# Swaps in a nanobody against a zinc-ribbon protein

The target was a zinc-ribbon domain-containing protein from Bacillota.

Target sequence: ELAKEWSANNVRKADEVLPTSSSRVKWVCPTCRGEYYAAIRDRKVGDDACPYCKNDKVLPGFNSLKVRQPELVEREWCYPENILIGVYPDQILESYPGQAWWKCPTCKRKYLMSVKDRLMKQKRGHVACPQCRGRRRVRSFWV

Starting nanobody, numbered sequentially along the chain: QVQLQESGGGLVQPGGSLRLSCAASGTTHILYAMGWYRQAPGKERELVASIFAKGETRYAESVEGRFTISRDNVKNTLYLQMNSLKPEDTAMYYCRDLATDSWGQGTQVTVSS

All structures and binding changes described here were computed predictions, not experimental observations.

## 1. Arg58Phe/Ala99Ile

Arg58Phe/Ala99Ile gave a predicted loss against the starting design, which remained the current lead. In CDR2, Arg58 had formed a salt bridge with target Glu94 and a hydrogen bond to the backbone of target Arg68, despite their like charges. Phenylalanine can make neither bond. CDR3's Ala99 had rested against target Gly61, but the mutant could not be placed reliably, so either swap could have been responsible.

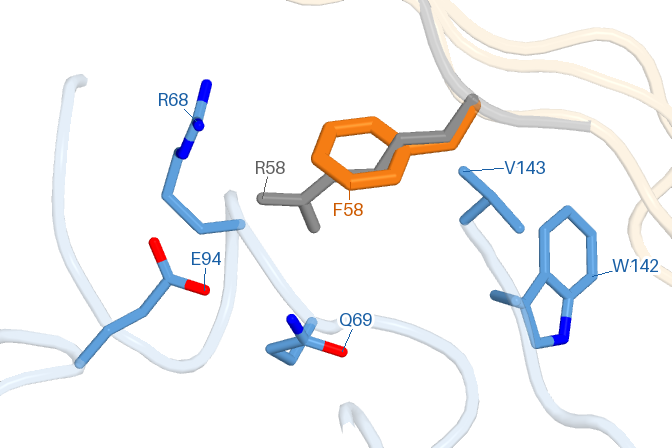
Arg58Phe overlaid on the lead's pose near target Arg68 and Glu94, with the old side chain gray, the new one orange and target residues blue. Throughout, dashed lines are the polar contacts of just the one model drawn; the discussion ignores those that don't recur across predictions.

## 2. Lys54Val/Ala99Gln

Predicted affinity decreased with Lys54Val/Ala99Gln. Lys54 in CDR2 had touched target Cys53 and hydrogen-bonded to its backbone. Valine is shorter and lacks a polar tip, while glutamine added bulk where alanine had met target Gly61. The mutant's binding geometry was too uncertain to separate these effects.

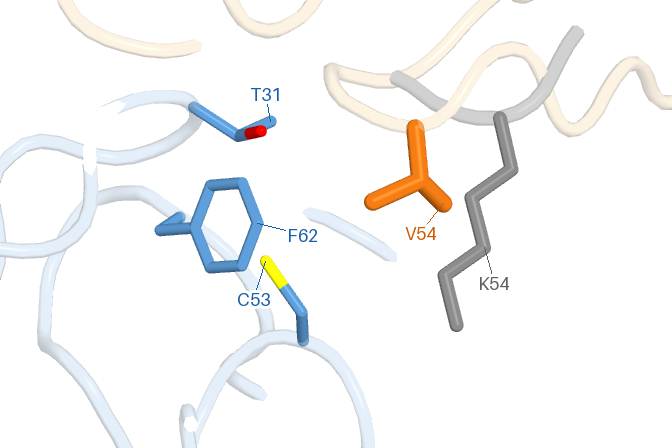
Lys54Val beside target Thr31, Cys53 and Phe62.

## 3. Tyr32Asp/Glu56His

Tyr32Asp/Glu56His brought a predicted loss. CDR1's Tyr32 had lain against target Cys32 and Phe62, and CDR2's Glu56 had paired with target Arg68. No dependable complex emerged, but placing a charge beside nonpolar groups and removing a salt-bridge partner were both plausible costs.

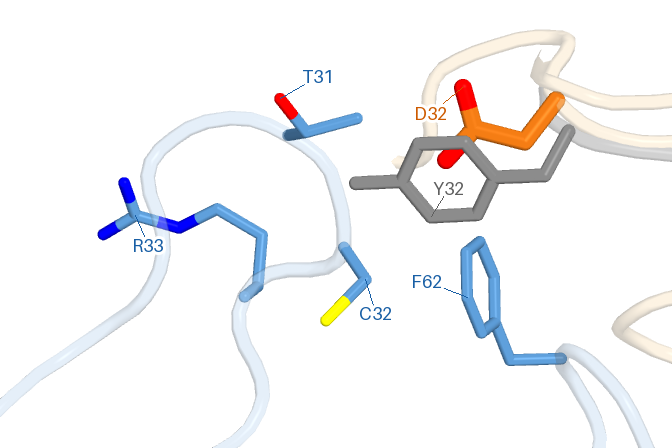
Tyr32Asp overlaid on the lead's pose near target Cys32 and Phe62.

## 4. Tyr32His/Phe52Asn

With Tyr32His/Phe52Asn, predicted affinity fell. Phe52 in CDR2 had covered target Val67 and Arg68. Both swaps replaced large aromatic side chains with smaller, more polar ones, probably burying less nonpolar surface, although the new contacts could not be established.

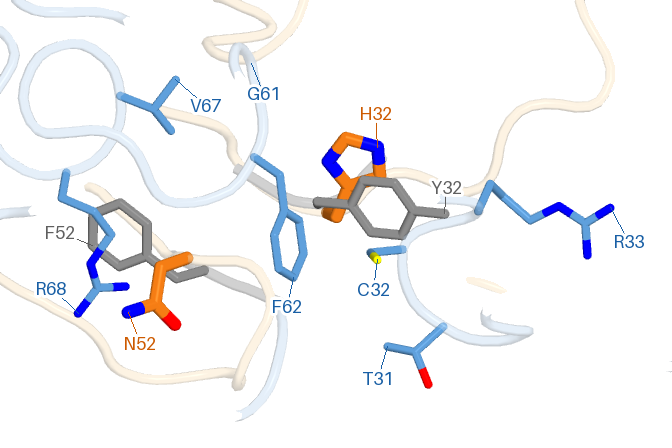
Tyr32His/Phe52Asn overlaid on the lead's pose near target Cys32, Phe62, Val67 and Arg68.

## 5. Ala33Thr/Phe52Tyr

The mutant Ala33Thr/Phe52Tyr showed a predicted loss. CDR1's Ala33 had only grazed target Val67, which binder Phe52 also contacted. Each swap added bulk and a hydroxyl near that nonpolar residue. This may have fitted poorly, but the modelled placement was too doubtful to tell.

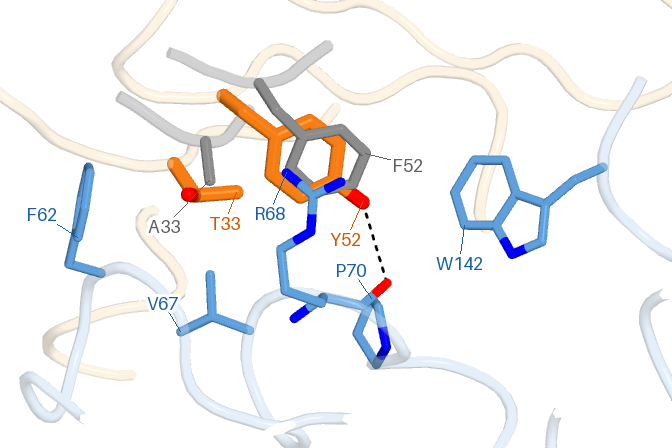
Ala33Thr/Phe52Tyr near target Phe62, Val67 and Arg68.

## 6. Thr57Leu/Ala99His

Thr57Leu/Ala99His lowered predicted affinity, leaving the starting design as the current lead. Thr57 in CDR2 had made no lasting target contact, and the mutant had no reliable placement. Like isoleucine and glutamine, histidine enlarged binder position 99, suggesting limited room beside target Gly61, though each came with a second swap.

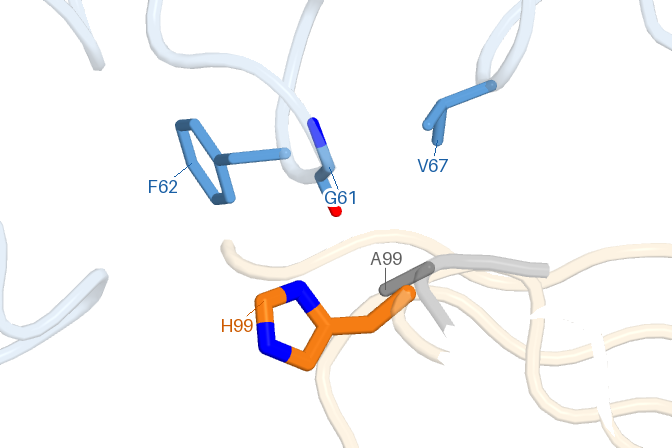
Ala99His near target Gly61, Phe62 and Val67.

## 7. Tyr59Asn/Ala99Ser

Tyr59Asn/Ala99Ser produced a predicted gain and became the current lead. Ser99 kept alanine's contact with target Gly61 and added a hydrogen bond to its backbone, which a hydroxyl can supply with little extra bulk. In CDR2, Tyr59 had brushed target Trp142 and Val143, whereas Asn59 brushed target Phe141. Framework Leu47 lost contact with target Trp142. The new hydrogen bond seemed the likelier benefit, but this mutant did not isolate it.

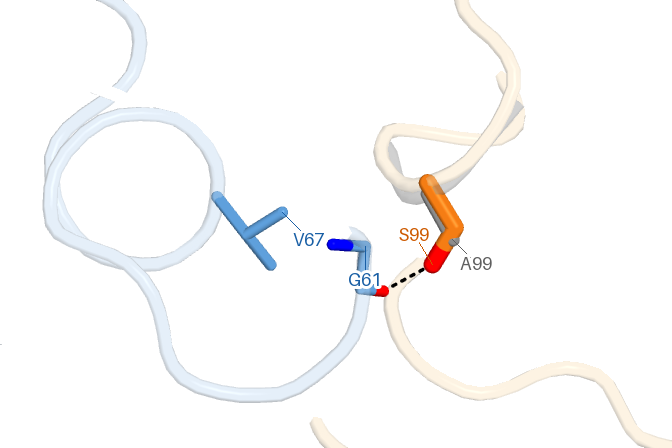
Ala99Ser beside target Gly61 and Val67.

## 8. Tyr32Met/Ala53Asp

A large predicted loss followed Tyr32Met/Ala53Asp. In the current lead, Tyr32 touched target Cys32 and Phe62 and hydrogen-bonded to that cysteine's backbone, while CDR2's Ala53 also met target Phe62. A carboxylate against this ring would probably be costly to bury, but without a trustworthy complex, methionine's share remained unknown.

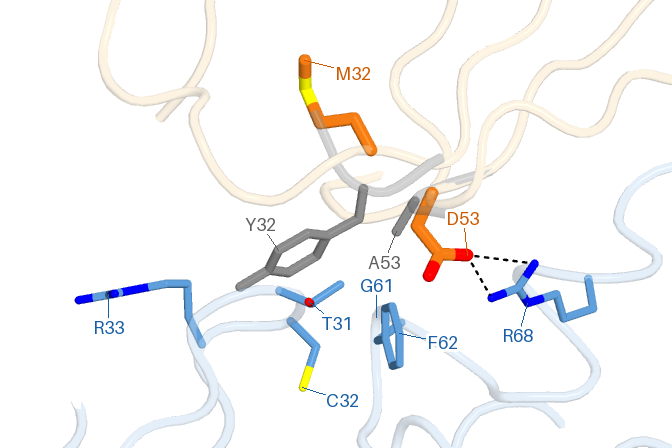
Tyr32Met/Ala53Asp near target Cys32 and Phe62.

## 9. Tyr32Thr/Glu56Ala

Tyr32Thr/Glu56Ala decreased predicted affinity sharply. Alanine could not preserve the salt bridge to target Arg68, and threonine may have been too short to span target Cys32 and Phe62. As in mutant 3, both positions changed together and the binding geometry was unresolved.

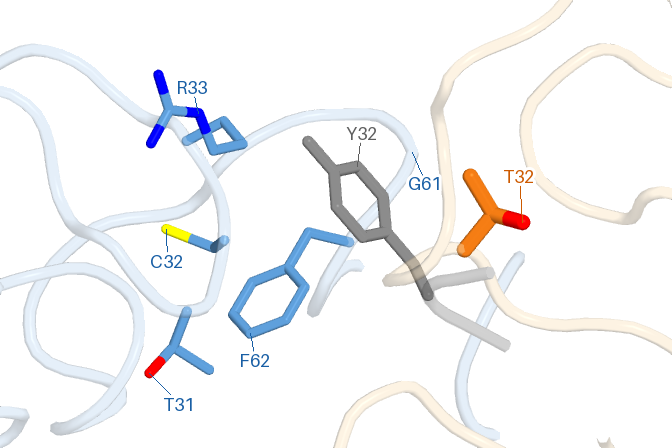
Tyr32Thr near target Cys32 and Phe62.

## 10. Tyr32Phe

Tyr32Phe left predicted affinity about unchanged and was not carried forward. The ring still met target Cys32 and Phe62 and now reached target Arg33. The hydrogen bond to target Cys32 disappeared, while binder Lys54 gained one to the backbone of target Cys53. The tyrosine hydroxyl therefore appeared dispensable, or its loss was offset.

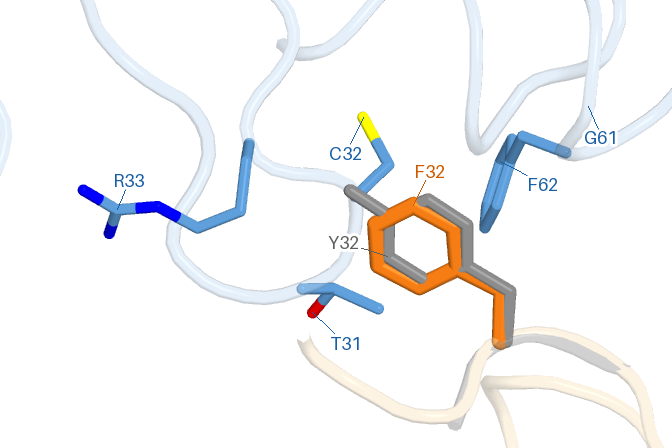
Tyr32Phe beside target Cys32, Arg33 and Phe62.

## 11. Phe52Ser/Arg58Lys

For Phe52Ser/Arg58Lys, the predicted loss was large. Serine removed the ring that had covered target Val67 and Arg68. Lysine kept the positive charge but perhaps could not reproduce arginine's contacts with target Glu94, Phe141 and the Arg68 backbone. No reliable structure was available to distinguish these explanations.

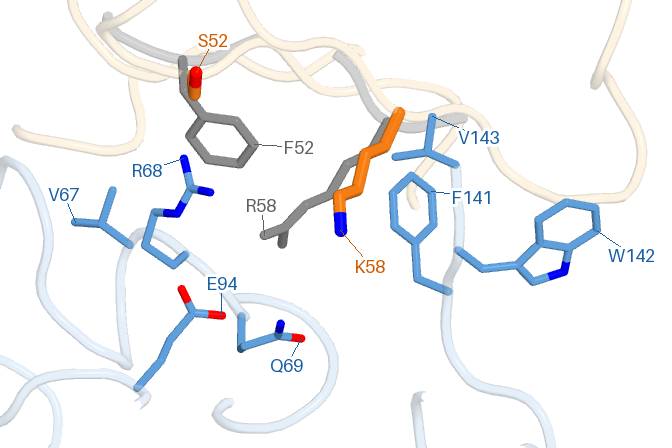
Phe52Ser/Arg58Lys overlaid on the lead's pose near target Val67, Arg68, Glu94 and Phe141.

## 12. Ala33Gly/Ala53Pro

Ala33Gly/Ala53Pro caused a steep drop in predicted affinity. Binder Ala33 had lightly touched target Val67, and Ala53 had sat against target Phe62. Glycine loosens a backbone and proline constrains it, so altered loop shapes were a possible cause, which the uncertain complex could not confirm.

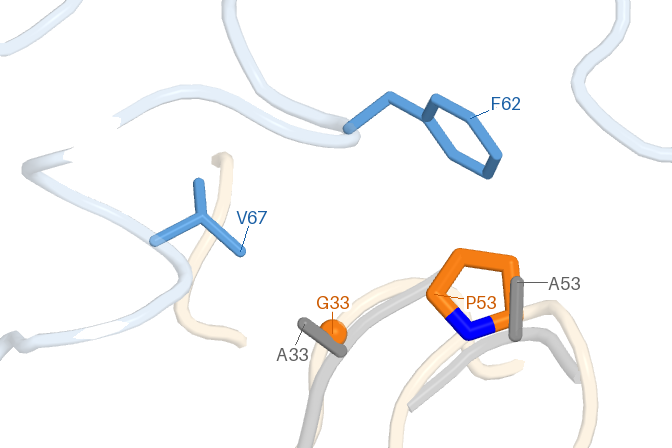
Ala33Gly/Ala53Pro near target Phe62 and Val67.

## 13. Leu98Phe

Leu98Phe made essentially no difference to predicted affinity, and the current lead stood. CDR3's Leu98 had contacted target Pro70, and phenylalanine reached target Val67 as well. The nanobody shifted, and its Tyr32 came against target Gly61. The shift may have cancelled any benefit from the added contacts.

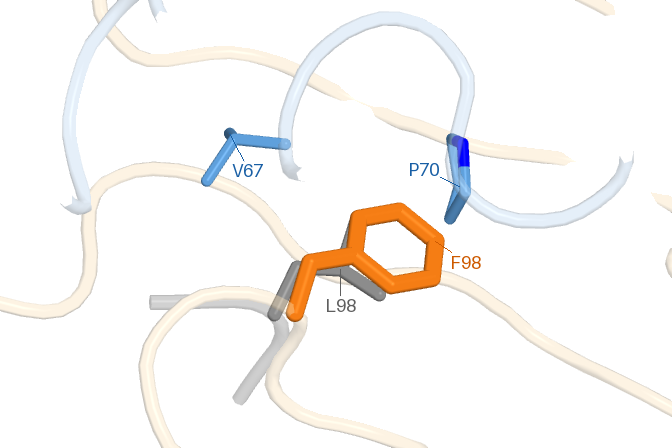
Leu98Phe beside target Val67 and Pro70.

## 14. Tyr32Leu

Tyr32Leu increased predicted affinity and joined Tyr59Asn/Ala99Ser in the current lead. Leucine retained the contacts with target Cys32 and Phe62 while giving up the backbone hydrogen bond. A compact hydrophobic side chain may have fitted this patch better than a ring, though the contacts alone did not explain the gain.

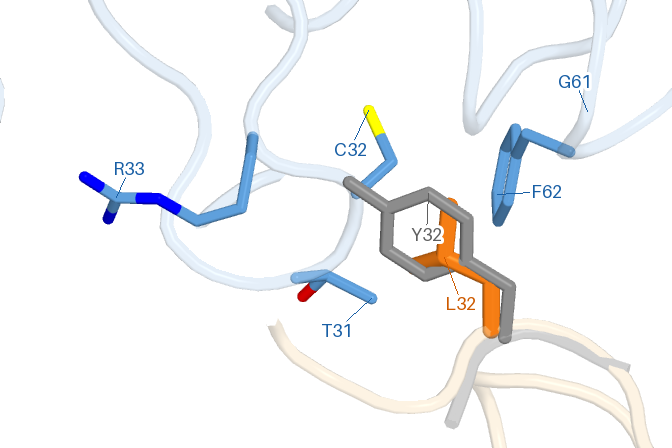
Tyr32Leu beside target Cys32 and Phe62.

## 15. Asn59Tyr/Leu98Ile

Asn59Tyr/Leu98Ile yielded a predicted gain, and both swaps entered the current lead. Binder position 59 returned to tyrosine, with no persistent target contact before or after. Ile98 kept leucine's contact with target Pro70 and added target Val67. Phenylalanine had also reached both without benefit, so isoleucine's branched shape may have mattered, but a contribution from Tyr59 could not be excluded.

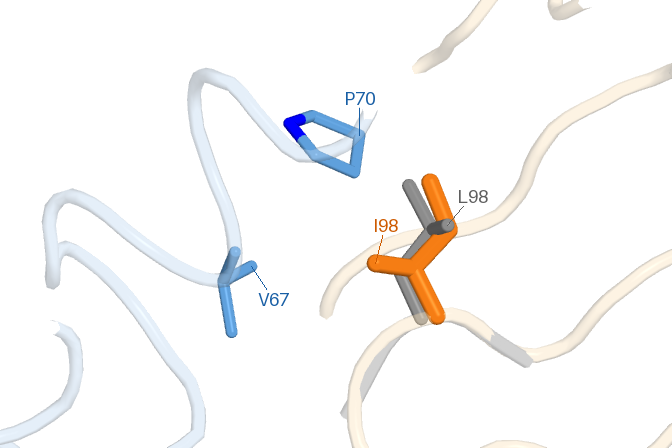
Leu98Ile beside target Val67 and Pro70.

## 16. Ser99Ala

Ser99Ala resulted in a predicted loss, so serine stayed. Alanine still touched target Gly61 but could not hydrogen-bond to its backbone. This single swap isolated serine's value and supported the interpretation of mutant 7.

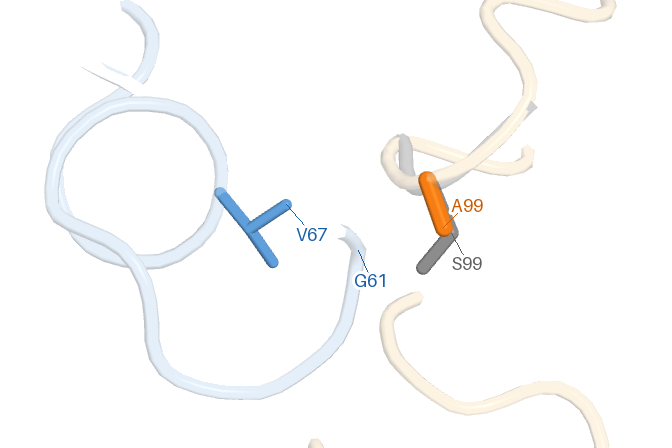
Ser99Ala beside target Gly61 and Val67.

## 17. Leu32Phe

With Leu32Phe, predicted affinity decreased greatly, and leucine was retained. Phenylalanine kept target Cys32 and Phe62 and added target Gly61, while binder Ala53 gained contact with target Phe62. However, CDR1's His29 lost target Arg33, framework Leu47 lost target Pro70, and framework Arg45 lost its backbone hydrogen bond to target Arg75. The ring may have won local contacts at the expense of the wider fit.

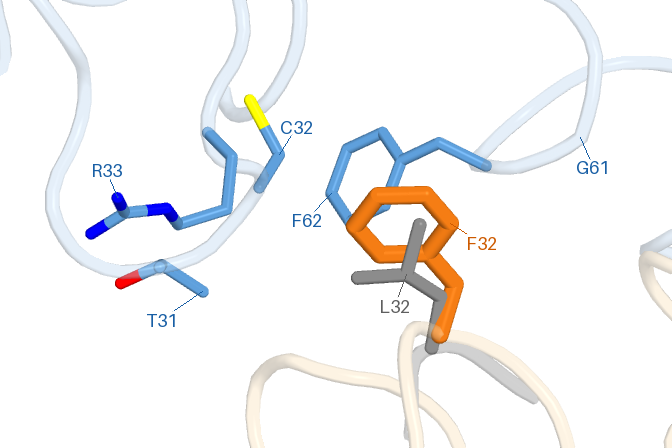
Leu32Phe beside target Cys32, Gly61 and Phe62.

## The final design and what the target wants

The best design was mutant 15, which differed from the start by Tyr32Leu/Leu98Ile/Ala99Ser. Its overall predicted gain was large, and its interface was modelled with moderate confidence.

Final sequence: QVQLQESGGGLVQPGGSLRLSCAASGTTHILLAMGWYRQAPGKERELVASIFAKGETRYAESVEGRFTISRDNVKNTLYLQMNSLKPEDTAMYYCRDISTDSWGQGTQVTVSS

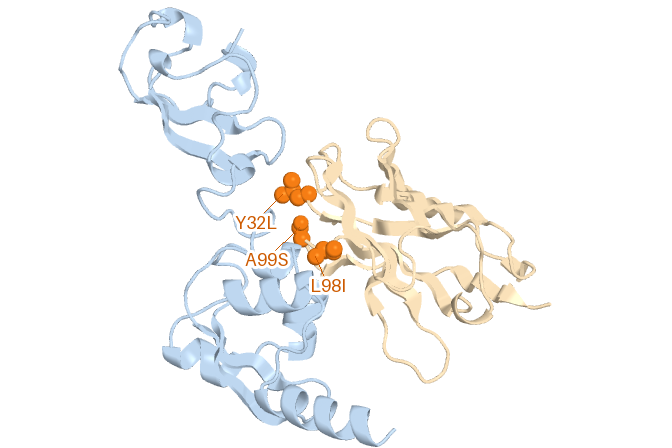
The final complex, with the target pale blue, the binder pale orange and the side chains changed from the start as orange spheres.

The predictions favored medium-sized hydrophobic side chains at binder positions 32 and 98: leucine against target Cys32 and Phe62 and, less certainly, isoleucine against target Val67 and Pro70. At position 99 they favored a small hydrogen-bonding residue, serine, against the backbone of target Gly61.

They also favored keeping CDR2's Phe52 over target Val67 and Arg68, Lys54 against target Cys53, and the salt bridges from Glu56 to target Arg68 and Arg58 to target Glu94, although these residues were changed only in double mutants. Untested binder residues completed the modelled interface: Glu44 and Arg45 met target Arg75, Leu47 met target Pro70 and Glu71, Arg96 paired with target Glu74, and His29 touched target Arg33.

Aromatic rings fared worse than leucine at binder position 32 and offered nothing at 98. On the weaker evidence of paired swaps, the predictions also disfavored small polar residues at 32 or 52, bulk at 99, aspartate or proline at 53, and removal of the CDR2 salt bridges.